The binder covered a largely helical surface of its target, a lysozyme inhibitor LprI-like N-terminal domain-containing protein. In the starting model, this 70-residue minibinder laid its first helix and its strands against a methionine-rich patch and its polar surroundings, while its loops reached a tyrosine and a lysine on other helices. All structures and binding effects described here were computed, and none should be taken as an experimental result.

Target sequence: MLKFCFKLIVLSSLFCSTWLYAQTDADQQDEYNQCVDQTIKEMQLESINNMVVHSCSEQAKKIYEEKIVALIDQIRTQSEEYKQPERYQDILKSQRLWKAYVDQECSNAGSYIGSPMYSYCPMQKYAERVKQLEEYVN

Starting binder sequence: MTEEKEKRLAELMAELIKVPRRKEPTEEEAERFEELMEQVAEVIKDSPFRMEAKETDYGVIGILVPKEQQ

Predicted starting complex, target first:
Amino acid sequence: MLKFCFKLIVLSSLFCSTWLYAQTDADQQDEYNQCVDQTIKEMQLESINNMVVHSCSEQAKKIYEEKIVALIDQIRTQSEEYKQPERYQDILKSQRLWKAYVDQECSNAGSYIGSPMYSYCPMQKYAERVKQLEEYVN
Amino acid sequence: MTEEKEKRLAELMAELIKVPRRKEPTEEEAERFEELMEQVAEVIKDSPFRMEAKETDYGVIGILVPKEQQ
Repeated sequence: MLKFCFKLIVLSSLFCSTWLYAQTDADQQDEYNQCVDQTIKEMQLESINNMVVHSCSEQAKKIYEEKIVALIDQIRTQSEEYKQPERYQDILKSQRLWKAYVDQECSNAGSYIGSPMYSYCPMQKYAERVKQLEEYVN
Repeated sequence: MTEEKEKRLAELMAELIKVPRRKEPTEEEAERFEELMEQVAEVIKDSPFRMEAKETDYGVIGILVPKEQQ
């Protein structure tokens, strides 16, 4: 278990590792999962269906896309500040390659797995890209 | 939502999946999509949501939109 968990203050030994892990993953999935849970509750559905998946995937994807745009702008600013313009250009190249990969792979997921994947797959890929880009800022 | 309406909704979603997924649908495809969207709208009319058509990289899909935000 990770030792940086504030040294087990109050029952914290079991708490620390799980809590840190859950926070990171929950942040990446919260937008979609919150939309699903709220939609199911408000429509009084007994279970998720493709309409909910499409709707919540598109809603979450929009949020992640806005975050990606903001992170790339932040990378541009940092690259200028550190006088490393090639780093920004390398990210733009990876972004172009990443988008091409997402478009093709999510088309594959839709055709091989099923229709909900046309919306769900890009949403998941965008969430992953947000996490990747977050590691490049600071 | 009643069990009967939820079952009907699932059937309509299955029919929507059968409409070809492309950015430039034929007139027949567009008419079928619109027809199904109208039937979904009737099933969910008492819910806090409405159906809206959205263009995506894959084609046009139906999504739920809260009535009070649209």

Each variant was made from, and compared with, the working design, meaning the best binder up to that point. Replacements always refer to binder positions.

## Variant 1: Glu6Met

Glu6, in the first helix, lay against target Leu45 and Glu46 and hydrogen-bonded to the backbone of target Glu46 and Ser47. Replacing it with methionine left predicted binding about the same, and the change was not kept. Met6 preserved the packing without the hydrogen bonds, while binder Met1 lost its backbone bond to target Met43 and its contact with Leu45. These bonds therefore appeared dispensable.

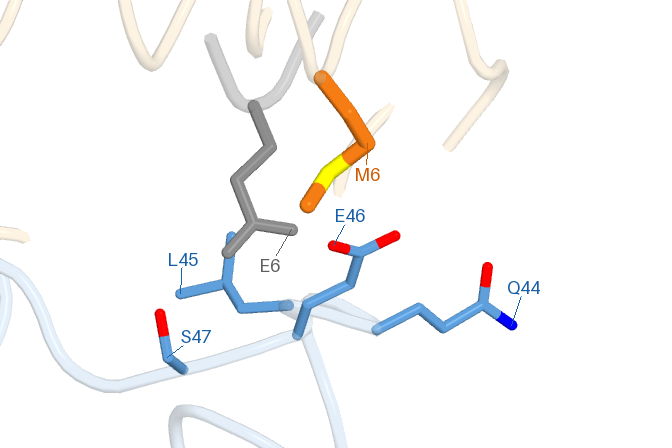
Glu6Met beside target Gln44 to Ser47, with the old side chain gray, the new one orange and target residues blue. Only one of the repeated predictions is pictured each time, with dashes for its possible hydrogen bonds; the text follows the consensus of the predictions, so the two can differ.

## Variant 2: Asp57Thr

The loop residue Asp57 formed a salt bridge with target Lys99, close to the like charge of target Asp103. Threonine produced a large predicted loss, and the binder could not be placed reliably. Losing the salt bridge probably cost more than relief from the repulsion could repay.

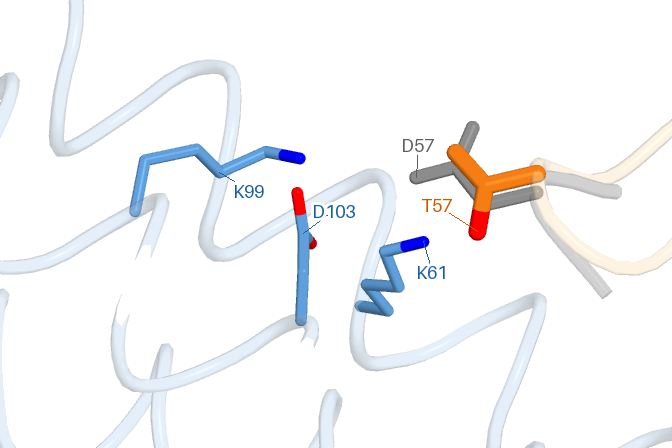
Asp57Thr laid onto the earlier pose, near target Lys61, Lys99 and Asp103.

## Variant 3: Tyr58Arg + Leu64Lys

Tyr58, in the same loop, rested on target Tyr118. Leu64, in the second strand, contacted target Met43, Met51 and Ser55, with a backbone hydrogen bond to the serine. The pair was strongly disfavored by the calculation and gave no dependable model of the complex. A charge among the methionines was a plausible cause, although neither replacement was tested alone.

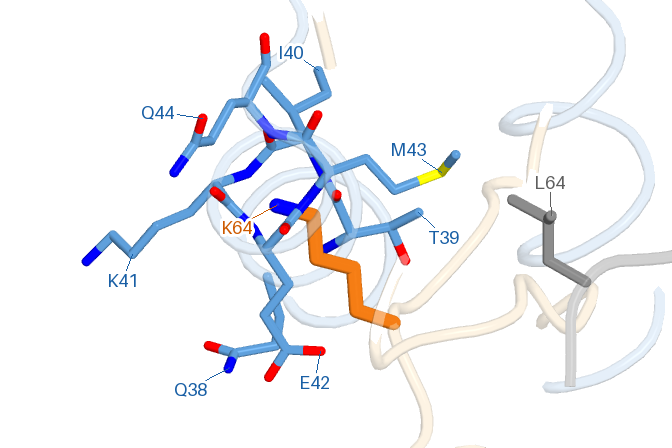
Leu64Lys superimposed on the earlier pose, with target Gln38 to Gln44.

## Variant 4: Tyr58Asp + Leu64Phe

The same positions, facing target Tyr118 and the methionine patch, next received an acid and an aromatic ring. Predicted binding was essentially unchanged, and the working design stood. Asp58 still touched target Tyr118, while Phe64 kept the backbone bond and contacted target Met43, Met51 and Val52. Binder Ile63 reached target His54, and binder Leu9 left target Met51. The patch seemed to accept another hydrophobic residue, though the two effects may have offset each other.

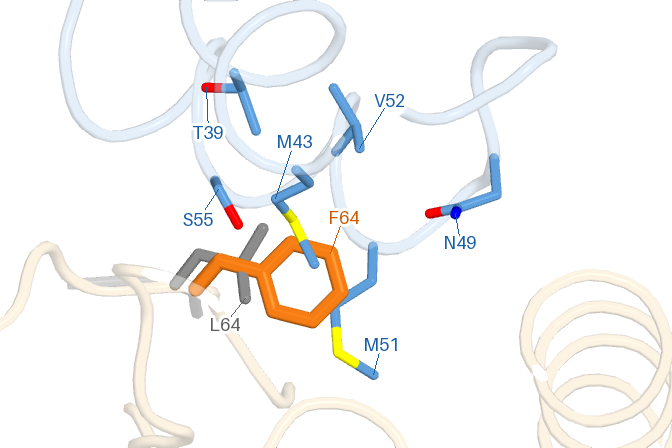
Leu64Phe among target Met43, Met51, Val52 and Ser55.

## Variant 5: Tyr58Asn

Here the ring that met target Tyr118 was exchanged for a small amide, with no other replacement. Predicted binding was much weaker, and the binding geometry was uncertain. Lost aromatic packing may have been responsible. If so, the similarly sized aspartate of the previous variant had been compensated, perhaps by its charge or by Phe64.

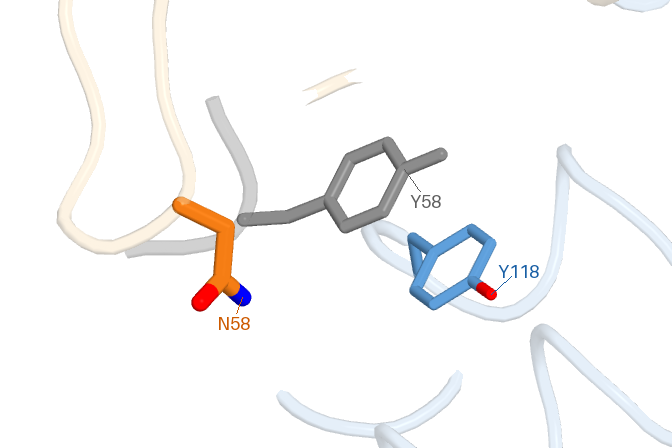
Tyr58Asn laid onto the earlier pose, beside target Tyr118.

## Variant 6: Glu6Asp + Ile63Arg

This variant shortened Glu6, which bonded to the backbone of target Glu46 and Ser47, and put arginine in place of Ile63, which touched target Ser55 from the second strand. A large predicted loss followed, with no reliable arrangement of the chains. The shorter acid may have missed its partners, or the long cation may have fitted poorly against the target helix.

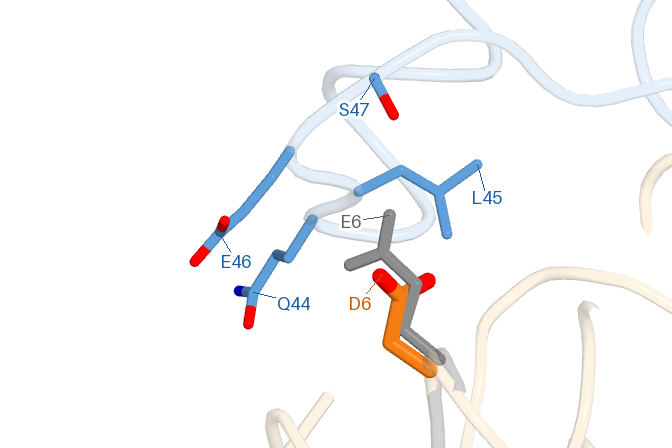
Glu6Asp overlaid on the earlier pose, with target Gln44 to Ser47.

## Variant 7: Ile63Asn

Ile63, against target Ser55, was now replaced alone by asparagine. The calculation disfavored the change and left its contacts unresolved. Since the two residues are of broadly similar size, the result suggested a need for nonpolar surface, or for the branching that suits isoleucine to a strand.

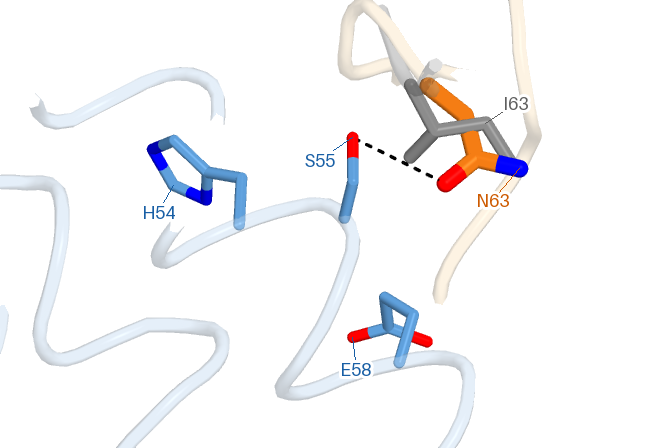
Ile63Asn near target His54, Ser55 and Glu58.

## Variant 8: Tyr58Trp + Ile63Thr

The ring on target Tyr118 was enlarged, and the isoleucine on target Ser55 became a smaller, polar residue. Predicted binding weakened, and no trustworthy placement emerged. Threonine retains branching, so lost hydrophobic contact was one possible reason, but the bulk of tryptophan could equally have contributed.

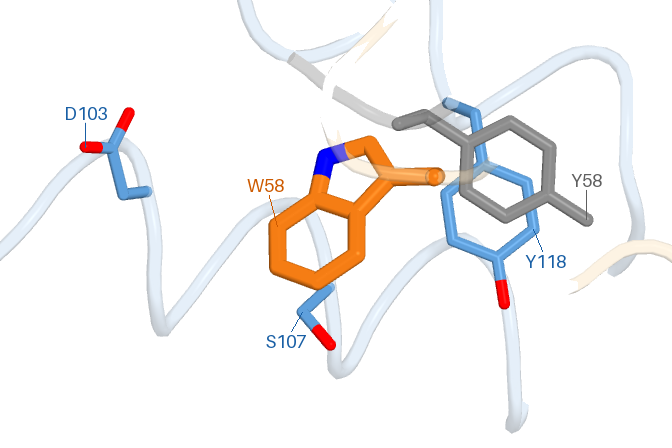
Tyr58Trp with target Asp103, Ser107 and Tyr118.

## Variant 9: Leu9Phe + Gly62His

Leu9, in the first helix, leaned on target Met51, whereas Gly62, in the second strand, only grazed target His54 and Ser55. Enlarging both brought a large predicted loss. No contacts could be assigned with confidence, although crowding between the binder and this target helix was a reasonable inference.

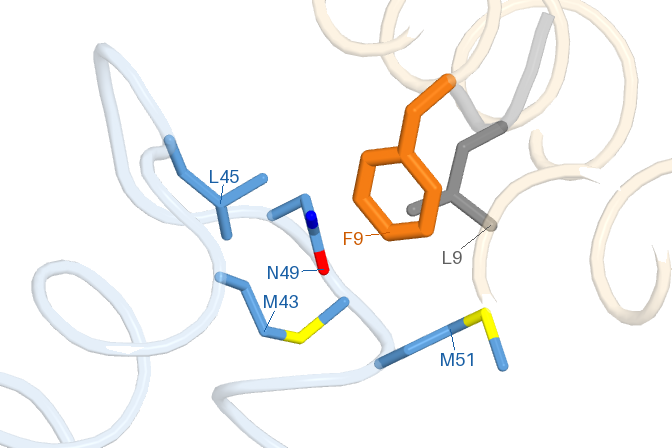
Leu9Phe near target Met43, Leu45, Asn49 and Met51.

## Variant 10: Tyr58Val

Valine offered a short hydrophobic side chain where Tyr58 had met target Tyr118. It was strongly disfavored by the calculation, and the binder's position was poorly defined. Taken with the asparagine result, this implied that, in an otherwise unchanged binder, the ring's reach or shape mattered more than hydrophobicity alone.

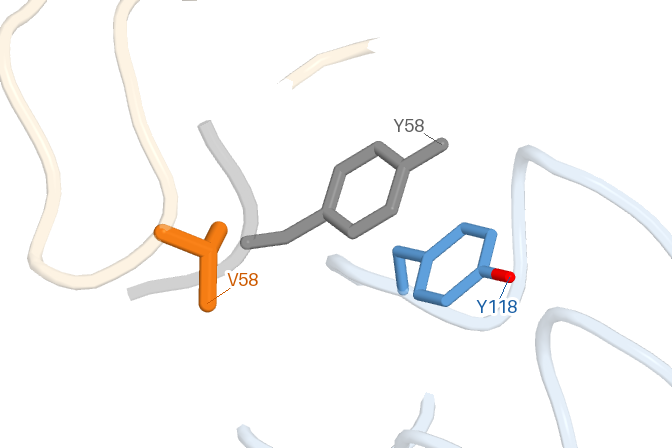
Tyr58Val superimposed on the earlier pose, beside target Tyr118.

## Variant 11: Glu6Tyr + Arg21Lys

Glu6 lay along target Leu45 to Ser47, and the loop residue Arg21 contacted target Ser115 and Tyr118. Replacing them with tyrosine and lysine made no appreciable difference to predicted binding, and neither was retained. Tyr6 kept the packing but not the hydrogen bonds, Lys21 touched only target Tyr118, and binder Met1 lost its backbone bond to target Met43. As with methionine, a large side chain at position 6 seemed to suffice.

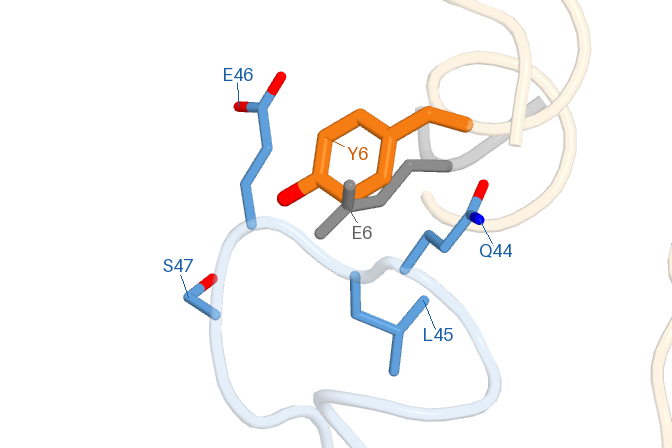
Glu6Tyr alongside target Gln44 to Ser47.

## Variant 12: Glu6Asp + Leu9Phe

Two replacements in the first helix were combined, shortening the acid beside target Leu45 and Glu46 and enlarging the leucine on target Met51. The outcome was a predicted loss, without a well-defined complex. Each had appeared in another disfavored pair, but neither was isolated, so the cause remained open. The starting sequence was still the working design.

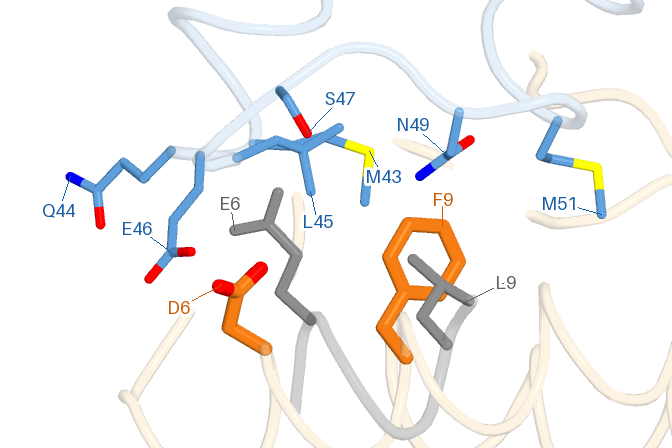
Glu6Asp + Leu9Phe with target Met43 to Ser47, Asn49 and Met51.

## Variant 13: Glu6Arg + Phe49Tyr

The charge of Glu6, next to target Leu45 and Glu46, was reversed. A hydroxyl was also added to Phe49, which sat in the first strand against target Thr39, Glu42 and Met43. Predicted binding was stronger, and this variant became the working design.

Arg6 kept the packing, formed a salt bridge with target Glu46 and hydrogen-bonded to the backbone of target Gln44. Tyr49 retained the ring contacts and added a hydrogen bond to target Glu42. Elsewhere, binder Met13 reached target Asn49, and binder Met1 lost its backbone bond to target Met43. Both replacements supplied a partner for a target acid, so either could have produced the gain.

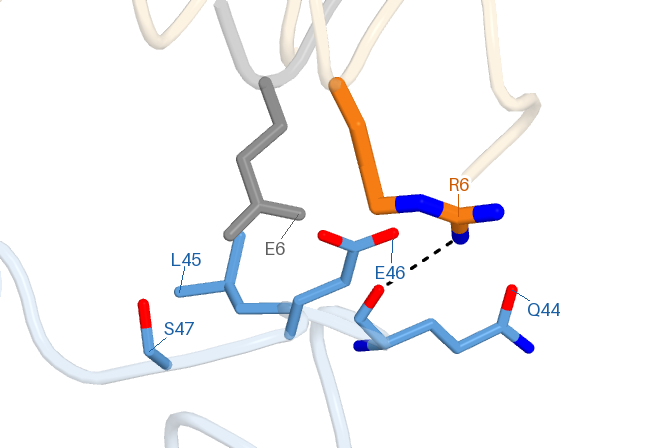
Glu6Arg beside target Gln44 to Ser47.

## Variant 14: Arg21Ile

Arg21 lay against target Ser115 and Tyr118 without forming a salt bridge. Isoleucine was favored by the calculation and was carried forward. It kept both contacts, while binder Ser47 gained target Met43, binder Tyr58 gained target Cys106, and binder Leu64 lost target Met43. A compact nonpolar group probably provided the packing without the cost of stripping water from a charge, a cost that lysine would also have carried.

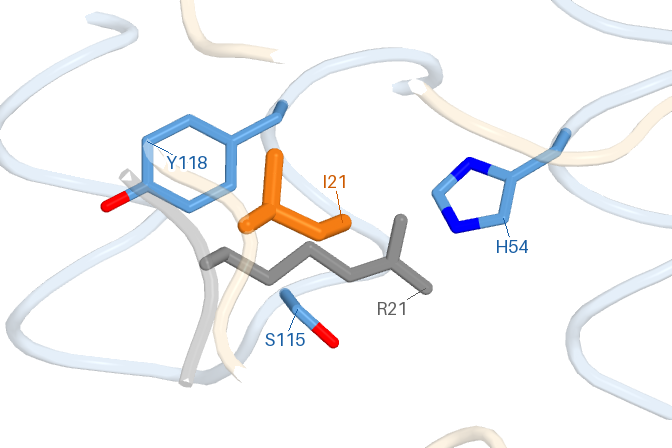
Arg21Ile near target His54, Ser115 and Tyr118.

## Variant 15: Glu3Thr + Tyr49Ala

Glu3, in the first helix, was close to the like charge of target Glu46. Tyr49 covered target Thr39, Glu42 and Met43 and hydrogen-bonded to the glutamate. Replacing both gave a predicted loss, and the variant was set aside. Thr3 made no persistent contact, and Ala49 touched only target Met43. Although binder Pro48 now met target Glu42 and Met43, and binder Leu64 regained the latter, removal of the ring probably outweighed these contacts and any relief of repulsion.

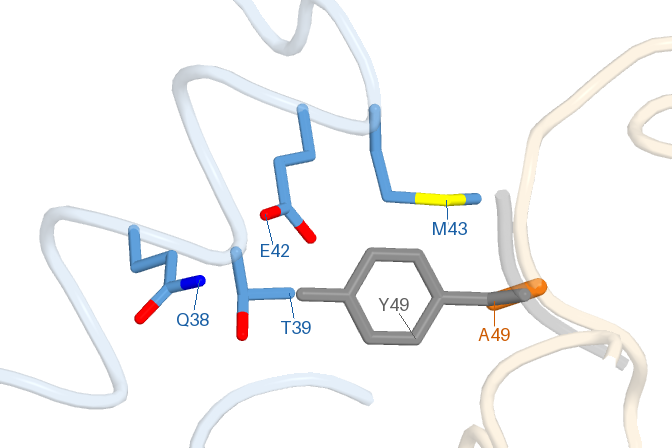
Tyr49Ala with target Gln38, Thr39, Glu42 and Met43.

## Variant 16: Ile17Glu + Met51Ala

Ile17, in the first helix, touched target Asn50, and the binder's own Met51, in the first strand, rested on target Met51. The two replacements yielded a predicted gain and entered the working design.

Glu17 stayed against target Asn50 and hydrogen-bonded to its backbone. Ala51 scarcely reached target Met51, which binder Met37 now contacted. Binder Arg6 exchanged its hydrogen bond to target Gln44 for packing, and binder Ile21 lost target Ser115. The benefit may have come from the new polar bond, from repacking around the methionine, or from both.

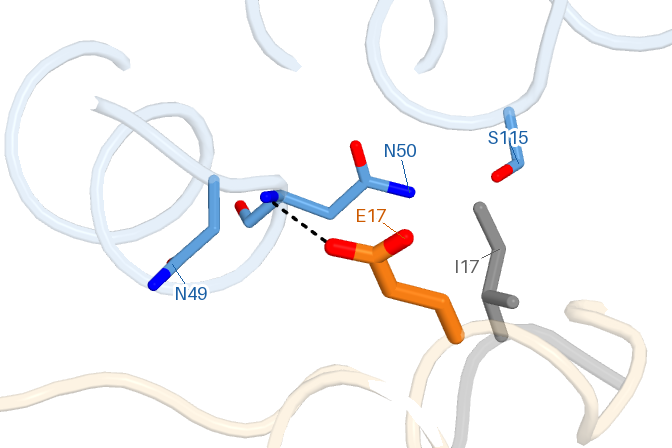
Ile17Glu near target Asn49, Asn50 and Ser115.

## Variant 17: Gly62Phe

Gly62, now in marginal contact with target Met51 and His54, was given an aromatic side chain. Predicted binding was weaker, so glycine was retained. Phe62 and binder Val40 both contacted target Met51, binder Ile21 regained target Ser115, and the hydrogen bond of binder Glu17 moved from the backbone of target Asn50 to its side chain. The added contacts did not explain the loss, although limited space would also fit the earlier variant containing His62.

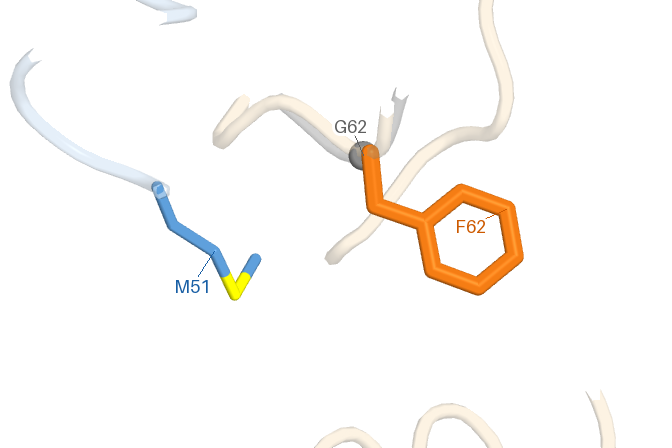
Gly62Phe beside target Met51.

## The resulting interface

The best design carried Glu6Arg + Ile17Glu + Arg21Ile + Phe49Tyr + Met51Ala. Its predicted binding was much stronger than that of the start, and its interface was modelled with confidence.

Final binder sequence: MTEEKRKRLAELMAELEKVPIRKEPTEEEAERFEELMEQVAEVIKDSPYRAEAKETDYGVIGILVPKEQQ

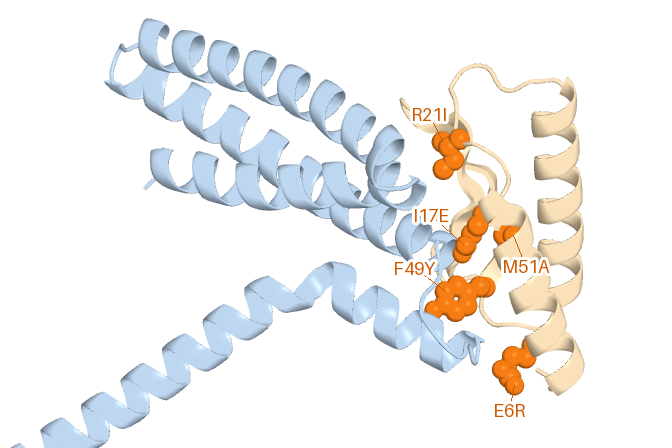
The whole final complex, with the target pale blue, the binder pale orange and side chains that differ from the start as orange spheres.

The predictions favored a binder that covered target Met43 and Met51 with mostly nonpolar residues, here including Met1, Met13, Met37, Ile44 and Leu64. Beside this core, they favored tyrosine at binder position 49, packing and hydrogen-bonding to target Glu42, and isoleucine at 63 against target His54 and Ser55. Target Tyr118 was best served by nonpolar Ile21 and aromatic Tyr58, while binder Asp57 and Lys54 paired with target Lys99 and Glu58, respectively. Arginine at 6, glutamate at 17 and alanine at 51 were also favored, although, like Tyr49, each was introduced as part of a pair, and Arg6 finally retained only packing against target Gln44.

The calculations argued against removing the acid at binder position 57, shrinking Tyr58 on its own, making 63 polar or adding bulk at 62. With less certainty, because the evidence came from paired replacements, they also discouraged aspartate at 6, phenylalanine at 9, loss of the ring at 49 and a charge at 64 within the methionine patch.